# Tuning a nanobody against a GATA-type domain protein

The surface this nanobody covers, on a GATA-type domain-containing protein from Bacteroidia, is built from short strands and their connecting loops. It presents tyrosines, prolines, cysteines and several arginines.

Target: MRYKDDPRQIVVRYPSCCAKCQTRLPKGTVAYYWPRTQTLLCDGCGEPEYRSFLSAAADEDVYAGNGNPY

Starting nanobody: QWQLVESGGGLVQAGGSLRLSCTASGFTFSVYGMGWYRQTAGNEREWVAFIYPNGDTEYADSVKGRFTISRDNAKNTVYLQMNSLKPEDTAVYYCAANVGVKLEDYGLPNYWGQGTPVTVSS

Backbone model:
Amino acid sequence: MRYKDDPRQIVVRYPSCCAKCQTRLPKGTVAYYWPRTQTLLCDGCGEPEYRSFLSAAADEDVYAGNGNPY
Amino acid sequence: QWQLVESGGGLVQAGGSLRLSCTASGFTFSVYGMGWYRQTAGNEREWVAFIYPNGDTEYADSVKGRFTISRDNAKNTVYLQMNSLKPEDTAVYYCAANVGVKLEDYGLPNYWGQGTPVTVSS
Repeated sequence: MRYKDDPRQIVVRYPSCCAKCQTRLPKGTVAYYWPRTQTLLCDGCGEPEYRSFLSAAADEDVYAGNGNPY
Repeated sequence: QWQLVESGGGLVQAGGSLRLSCTASGFTFSVYGMGWYRQTAGNEREWVAFIYPNGDTEYADSVKGRFTISRDNAKNTVYLQMNSLKPEDTAVYYCAANVGVKLEDYGLPNYWGQGTPVTVSS
């Protein structure tokens, strides 16, 4: 279950810039949004951090013995 | 600590011109995109114009050809030159820096000035 503060991929509705590298995000651009920090990241900056978020959940499963039960 | 102060609003006749200014302090102005937005009573804020750190610009269709956004990084100032003003341009105009966004607004900046009212009379 995703919570409202989880990061998510969005389509920007108004021109913006990546909070990390300041690359252009014209309206209609796919970007990554972190509600907790109100941070918008471009594909290059945001996709690795989004994968790390997903991997943290998967690593928890492996650590708890869920990743390969047998 | 972050401050944005708009000025230059007022009352103007239709067909007239105004130049709005927005001065920033408390952050490195040159690395952020800056935008102008406007709001009438009872409505959501409407995007008007945006200027990127590299100087590229975008405009809402309703103002294209009439409004020009520019920036002066040495003065930490963004400008909105408004020409051929119409009564429907009447609004409170806000300057904003692109440092945070609300989820429900998808890319609207989170840091706003206090606004400068513009009234265009017919």

Binding has not been measured; all structures and outcomes here are computed predictions. Residues are numbered sequentially along each chain, without an antibody numbering scheme.

At the start, the binder's framework residue W47 and its CDR2 cover target Y14 to C17, R24 and P26, while CDR3 reaches target residues including R13, S16, Y33 and Q38. Each design adds swaps to the incumbent, the best design so far, and is compared with it.

## 1. Y52Q/V101M

Y52Q/V101M is predicted to weaken binding. Binder Y52 lies against target C17 and R24, while binder V101 rests on target Y33 and hydrogen-bonds through its backbone to Y33 and Q38. The variant cannot be placed reliably, so either the lost ring or the longer methionine could be responsible. The starting design remains the incumbent.

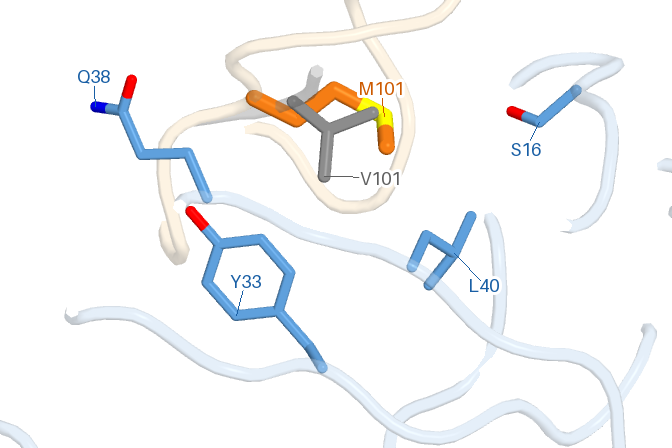
V101M, with the old side chain gray, the new one orange, and target S16, Y33, Q38 and L40 blue. In every panel, a dashed line is a polar contact in that particular model; the description keeps to bonds found in a majority of the models.

## 2. V31Y/P53L

Carrying V31Y/P53L, the binder is expected to attach about as firmly as before. Binder position 31, in CDR1, only grazes target Q22 as either valine or tyrosine. In CDR2, leucine trades the proline's contact with target C17 for one with Q22, plausibly an even exchange. Neither swap is kept.

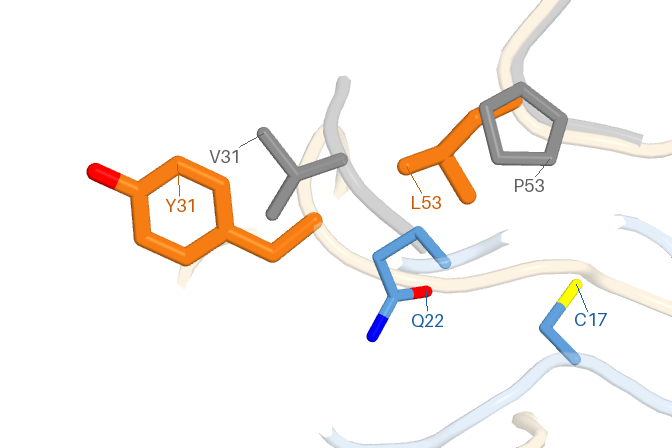
P53L and V31Y beside target C17 and Q22.

## 3. Y32F/N98R

The predicted outcome of Y32F/N98R is a loss of binding. Binder Y32 has no stable contact, but N98 in CDR3 hydrogen-bonds to target S16 and the backbone of C17. A long arginine probably cannot reproduce the short amide's geometry, although the variant's placement is too uncertain to show this. The incumbent stays.

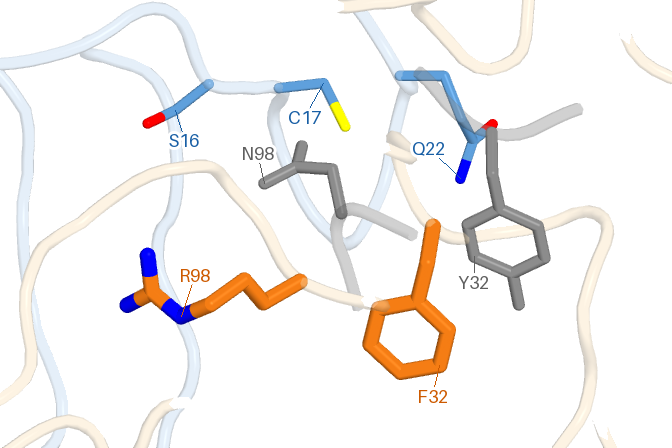
N98R and Y32F with target S16, C17 and Q22.

## 4. N98R/D105L

Set against the incumbent, N98R/D105L is judged worse in modelled binding. Binder D105 only brushes target Y14, and again no dependable complex emerges. Two losses sharing N98R cast suspicion on disrupting the bonds to target S16 and C17, though neither isolates that swap. Both swaps are dropped.

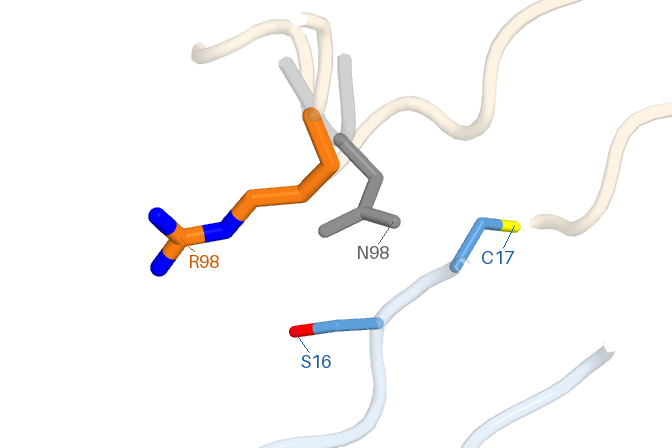
N98R beside target S16 and C17.

## 5. E104S/N110T

E104S/N110T greatly strengthens predicted binding and becomes the incumbent. The swapped side chains explain little: binder S104 skims target Y33 where glutamate had no steady partner, and T110 gives up the asparagine's hydrogen bond to target Q38.

Elsewhere, new hydrogen bonds join binder E58 to the backbone of target K27, the binder V99 backbone to target Q22, and the backbones of binder G100 and target L40, while binder F50 leaves target S16. CDR3 appears to settle differently, an effect that cannot be assigned to either swap alone.

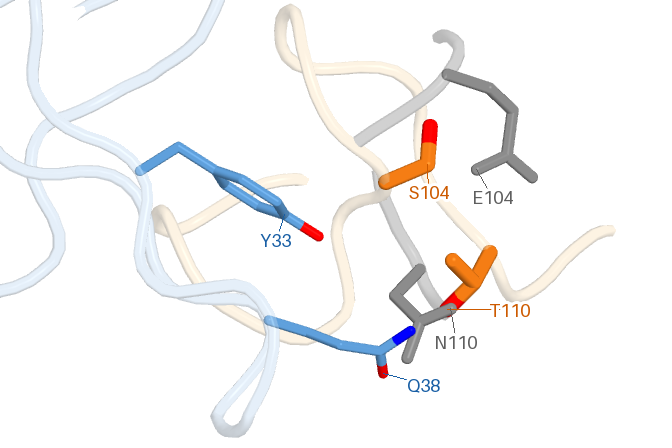
N110T and E104S with target Y33 and Q38.

## 6. F50L/G100S

With F50L/G100S, the binder is expected to attach far less firmly. Binder F50 covers target P15, and G100 pairs its backbone with those of target C17 and L40. Leucine lacks a flat face for the proline, and serine may crowd the backbone pairing, but there is no reliable structure to confirm either idea. The incumbent stands.

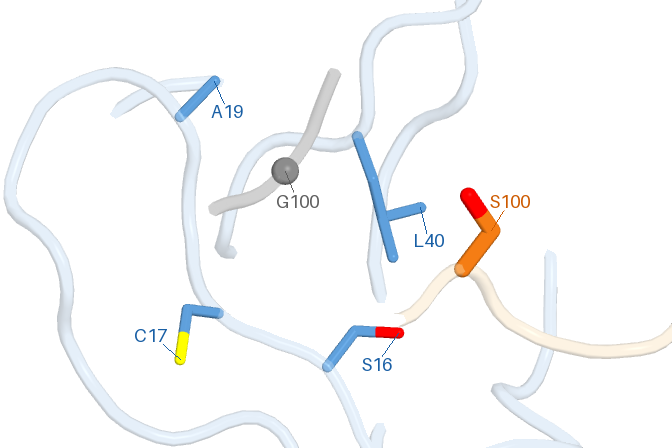
G100S laid onto the earlier design's pose, with target S16, C17, A19 and L40.

## 7. V101R/D105E

The computed outcome of V101R/D105E is a gain in binding, and both swaps are carried forward. Binder R101 settles against target A19, which valine only grazed. In the previous incumbent, binder D105 already forms a salt bridge with target R8 and contacts Y33. Glutamate keeps these and, being one methylene longer, also reaches target I10. Either added contact could contribute.

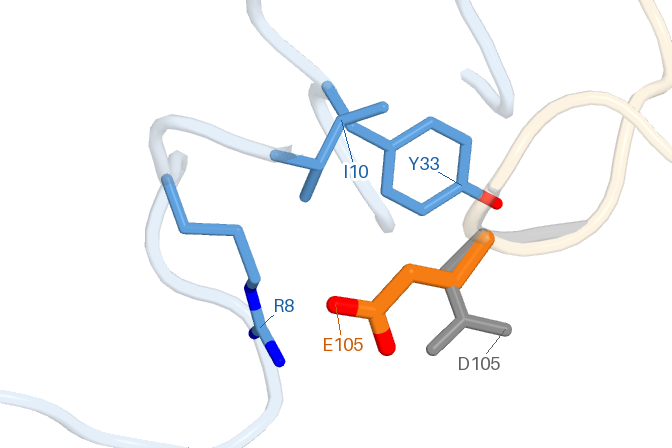
D105E with target R8, I10 and Y33.

## 8. K102H/G107V

Compared with the incumbent, K102H/G107V is judged about equivalent in predicted binding and is not kept. Binder position 102 bonds to target Q38 backbone to backbone, which histidine preserves. V107 replaces glycine's backbone bond to target S16 with nonpolar contacts on V12, Y14 and L40, and binder F50 and T110 gain contacts too. However, binder Y106 loses its backbone pairing with target R13 and Y14, so gains and losses may cancel.

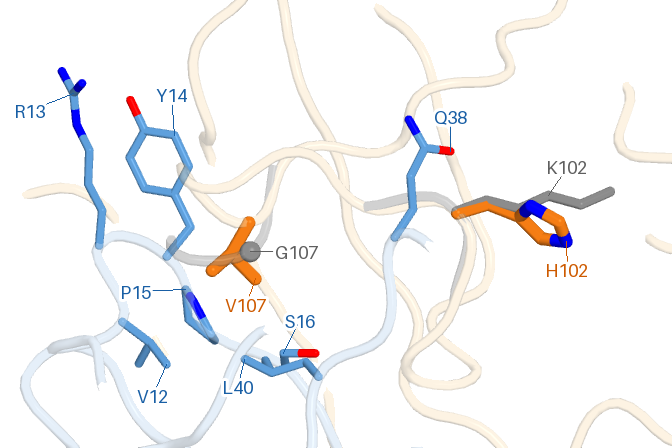
G107V and K102H with target V12 to S16, Q38 and L40.

## 9. G100F/R101W

G100F/R101W sharply weakens modelled binding and is discarded. Neither aromatic residue finds a steady partner, so the backbone bonds to target C17 and L40 and the contact with A19 vanish. Binder N98, V99 and K102 also lose hydrogen bonds, suggesting that the added bulk lifts this stretch of CDR3 away.

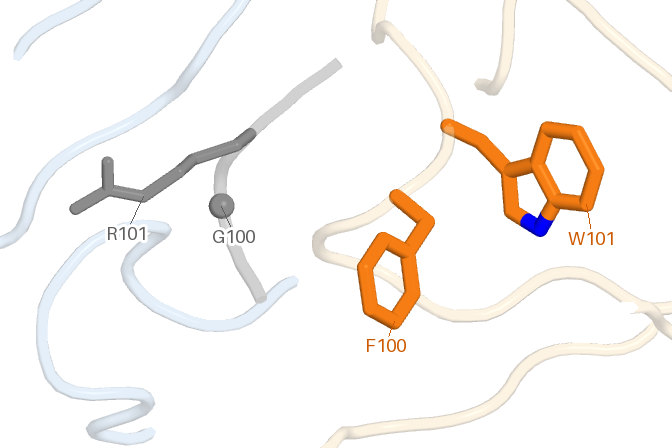
G100F and R101W, with the old binder laid onto the new pose and no target residue near enough to draw.

## 10. Y52F/G107P

Carrying Y52F/G107P, the binder is predicted to attach much less firmly. Y52F removes a hydroxyl from the ring lying on target C17 and R24. Proline restricts the backbone and removes its NH where binder G107 bonds to target S16. Either could matter, and the variant's position on the target is uncertain. The incumbent is retained.

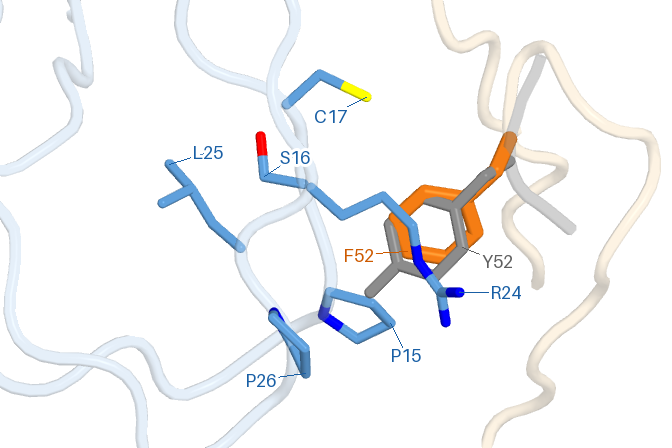
Y52F with target P15 to C17 and R24 to P26.

## 11. F50S/N98G

The predicted outcome of F50S/N98G is a large loss of binding. Binder S50 scarcely reaches target P15, and G98 has no amide side chain to offer target S16 and C17. Other binder residues pick up contacts with S16, but binder W47 and E58 lose their hold on target Y14, P26 and K27. Shrinking both side chains seems to unsettle the wider interface, and neither swap is kept.

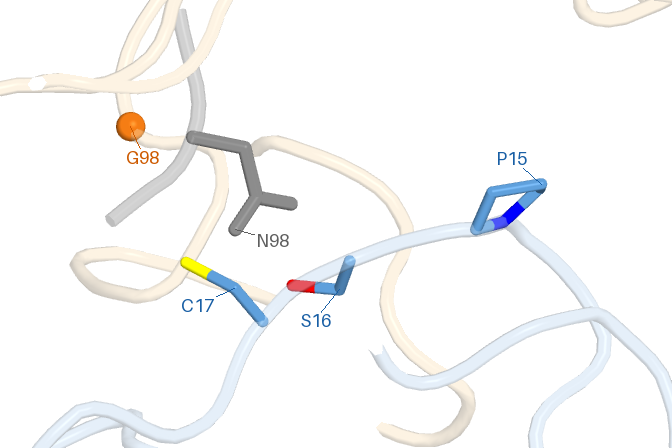
N98G beside target P15, S16 and C17.

## 12. Y52F/L108E

Against the incumbent, Y52F/L108E is judged far worse in computed binding and is dropped. The contacts do not explain this: binder F52 keeps target C17 and R24 and adds P15 and L25, while E108 lies on target Y14 as leucine did. Burying a carboxylate may be costly, or the hydroxyl may matter, since both designs containing Y52F fare badly.

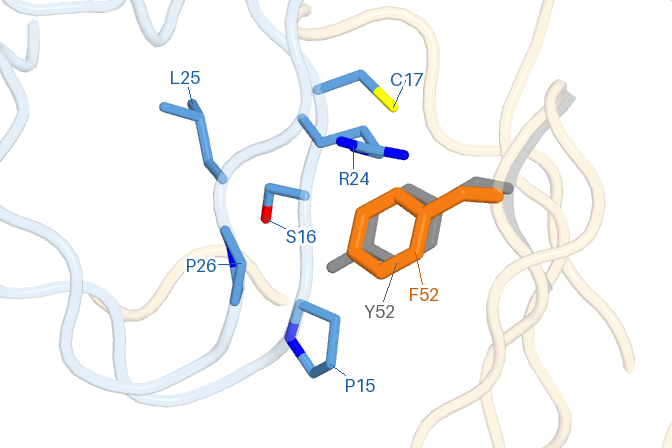
Y52F among target P15, S16, C17, R24, L25 and P26.

## 13. Y106D/L108G

Y106D/L108G weakens predicted binding. Binder Y106 spans target I10, R13 and Y14; aspartate loses I10 and the backbone bond to Y14. Glycine at binder position 108 all but abandons target Y14. Reduced nonpolar coverage is a likely cause, and the incumbent stays.

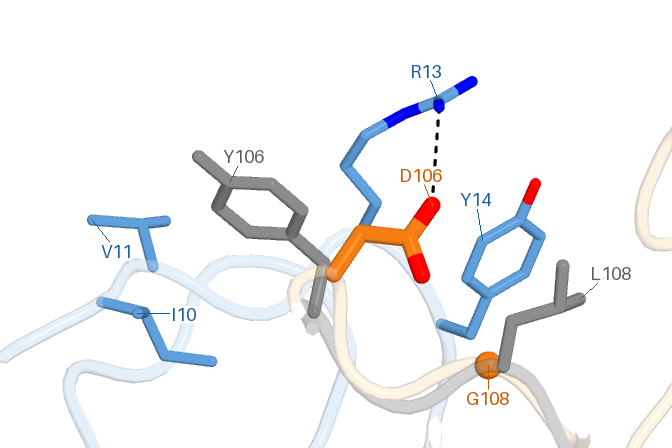
Y106D and L108G with target I10, V11, R13 and Y14.

## 14. V31N/V99G

With V31N/V99G, the binder is expected to attach more firmly, and this design becomes the incumbent. Binder position 31 still only grazes target Q22. G99 gives up valine's backbone bond to Q22 and lies lightly along target C17 to A19. Meanwhile, binder F50 gains contact with target C17, and binder N98 bonds to the backbone of target P15. Glycine may let its neighbours seat better, though its effect is not separated from that of V31N.

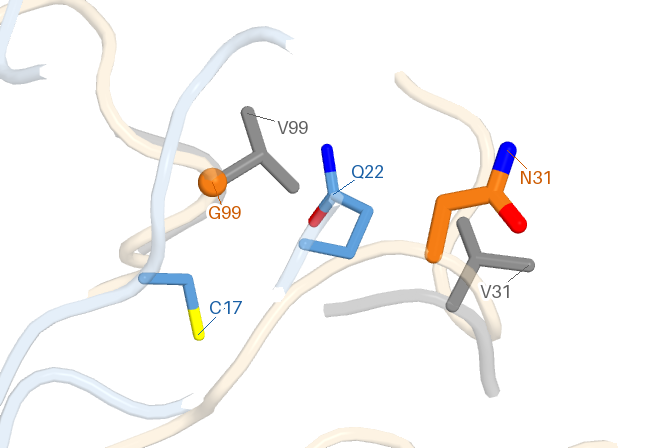
V99G and V31N with target C17 and Q22.

## 15. Y106D/T110N

The modelled outcome of Y106D/T110N is a loss of binding, so neither swap is kept. Binder D106 gains a salt bridge with target R13, and N110 recovers its hydrogen bond to target Q38. Yet the tyrosine's contact with target I10 and backbone bond to Y14 are lost again. The added polar bonds apparently fail to compensate, and reversing N110T may carry its own cost.

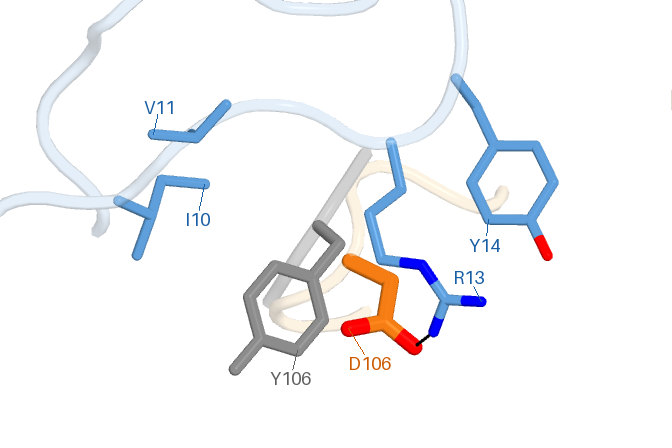
Y106D beside target I10, V11, R13 and Y14.

## 16. E58W/K102S

Relative to the incumbent, E58W/K102S is judged far worse in predicted binding and is discarded. Binder S102 preserves the backbone bond to target Q38. W58, however, loses glutamate's contacts with target P15, P26 and K27 and merely brushes R24. Binder W47, P53 and D56 also lose contacts, which suggests that the bulky indole disturbs the CDR2 side of the interface.

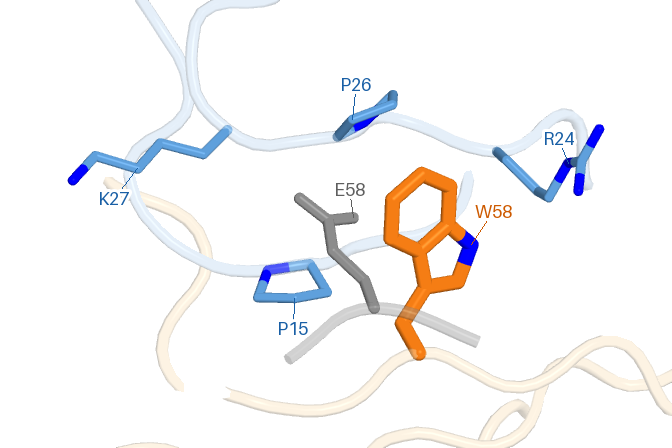
E58W with target P15, R24, P26 and K27.

## The resulting design

The best design overall is design 14, which carries V31N/V99G/V101R/E104S/D105E/N110T. Its predicted binding is far better than that of the start, and its interface is modelled with confidence.

Final nanobody: QWQLVESGGGLVQAGGSLRLSCTASGFTFSNYGMGWYRQTAGNEREWVAFIYPNGDTEYADSVKGRFTISRDNAKNTVYLQMNSLKPEDTAVYYCAANGGRKLSEYGLPTYWGQGTPVTVSS

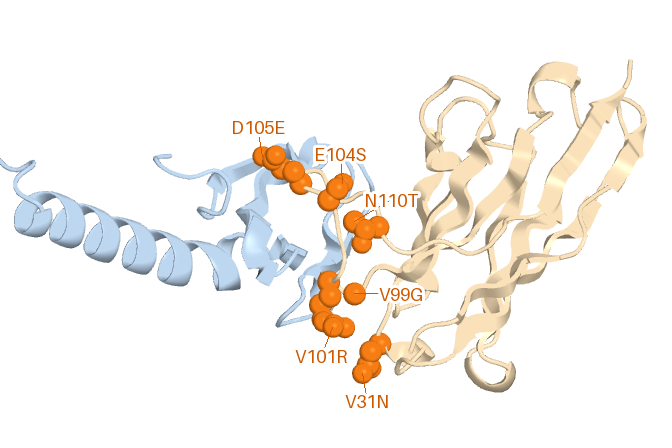
The final complex, with the target pale blue, the binder pale orange, and side chains that differ from the start as orange spheres.

## What this target wants

Because the swaps come in pairs, preferences at single positions are inferences. On the framework and CDR2 side, the predictions favor aromatic binder residues W47, F50 and Y52 over target Y14, P15, C17 and R24. Beside them, the binder's acidic D56 and E58 engage target R24 and the K27 backbone.

In CDR3, they favor a short amide at 98, glycines at 99 and 100, and a backbone free to pair with target C17, Q38 and L40. Binder R101 rests on target A19, E105 reaches target R8 and I10, and Y106 and L108 supply aromatic and nonpolar cover around target Y14. Binder position 31 appears tolerant.

The predictions disfavor bulk at binder positions 58 and 100, arginine or glycine at 98, proline at 107, and replacements that strip F50, Y52, Y106 or L108 of their ring, hydroxyl or nonpolar surface. Extra side-chain contacts bring no predicted gain in the designs where they come at the expense of the backbone pairing at binder position 106.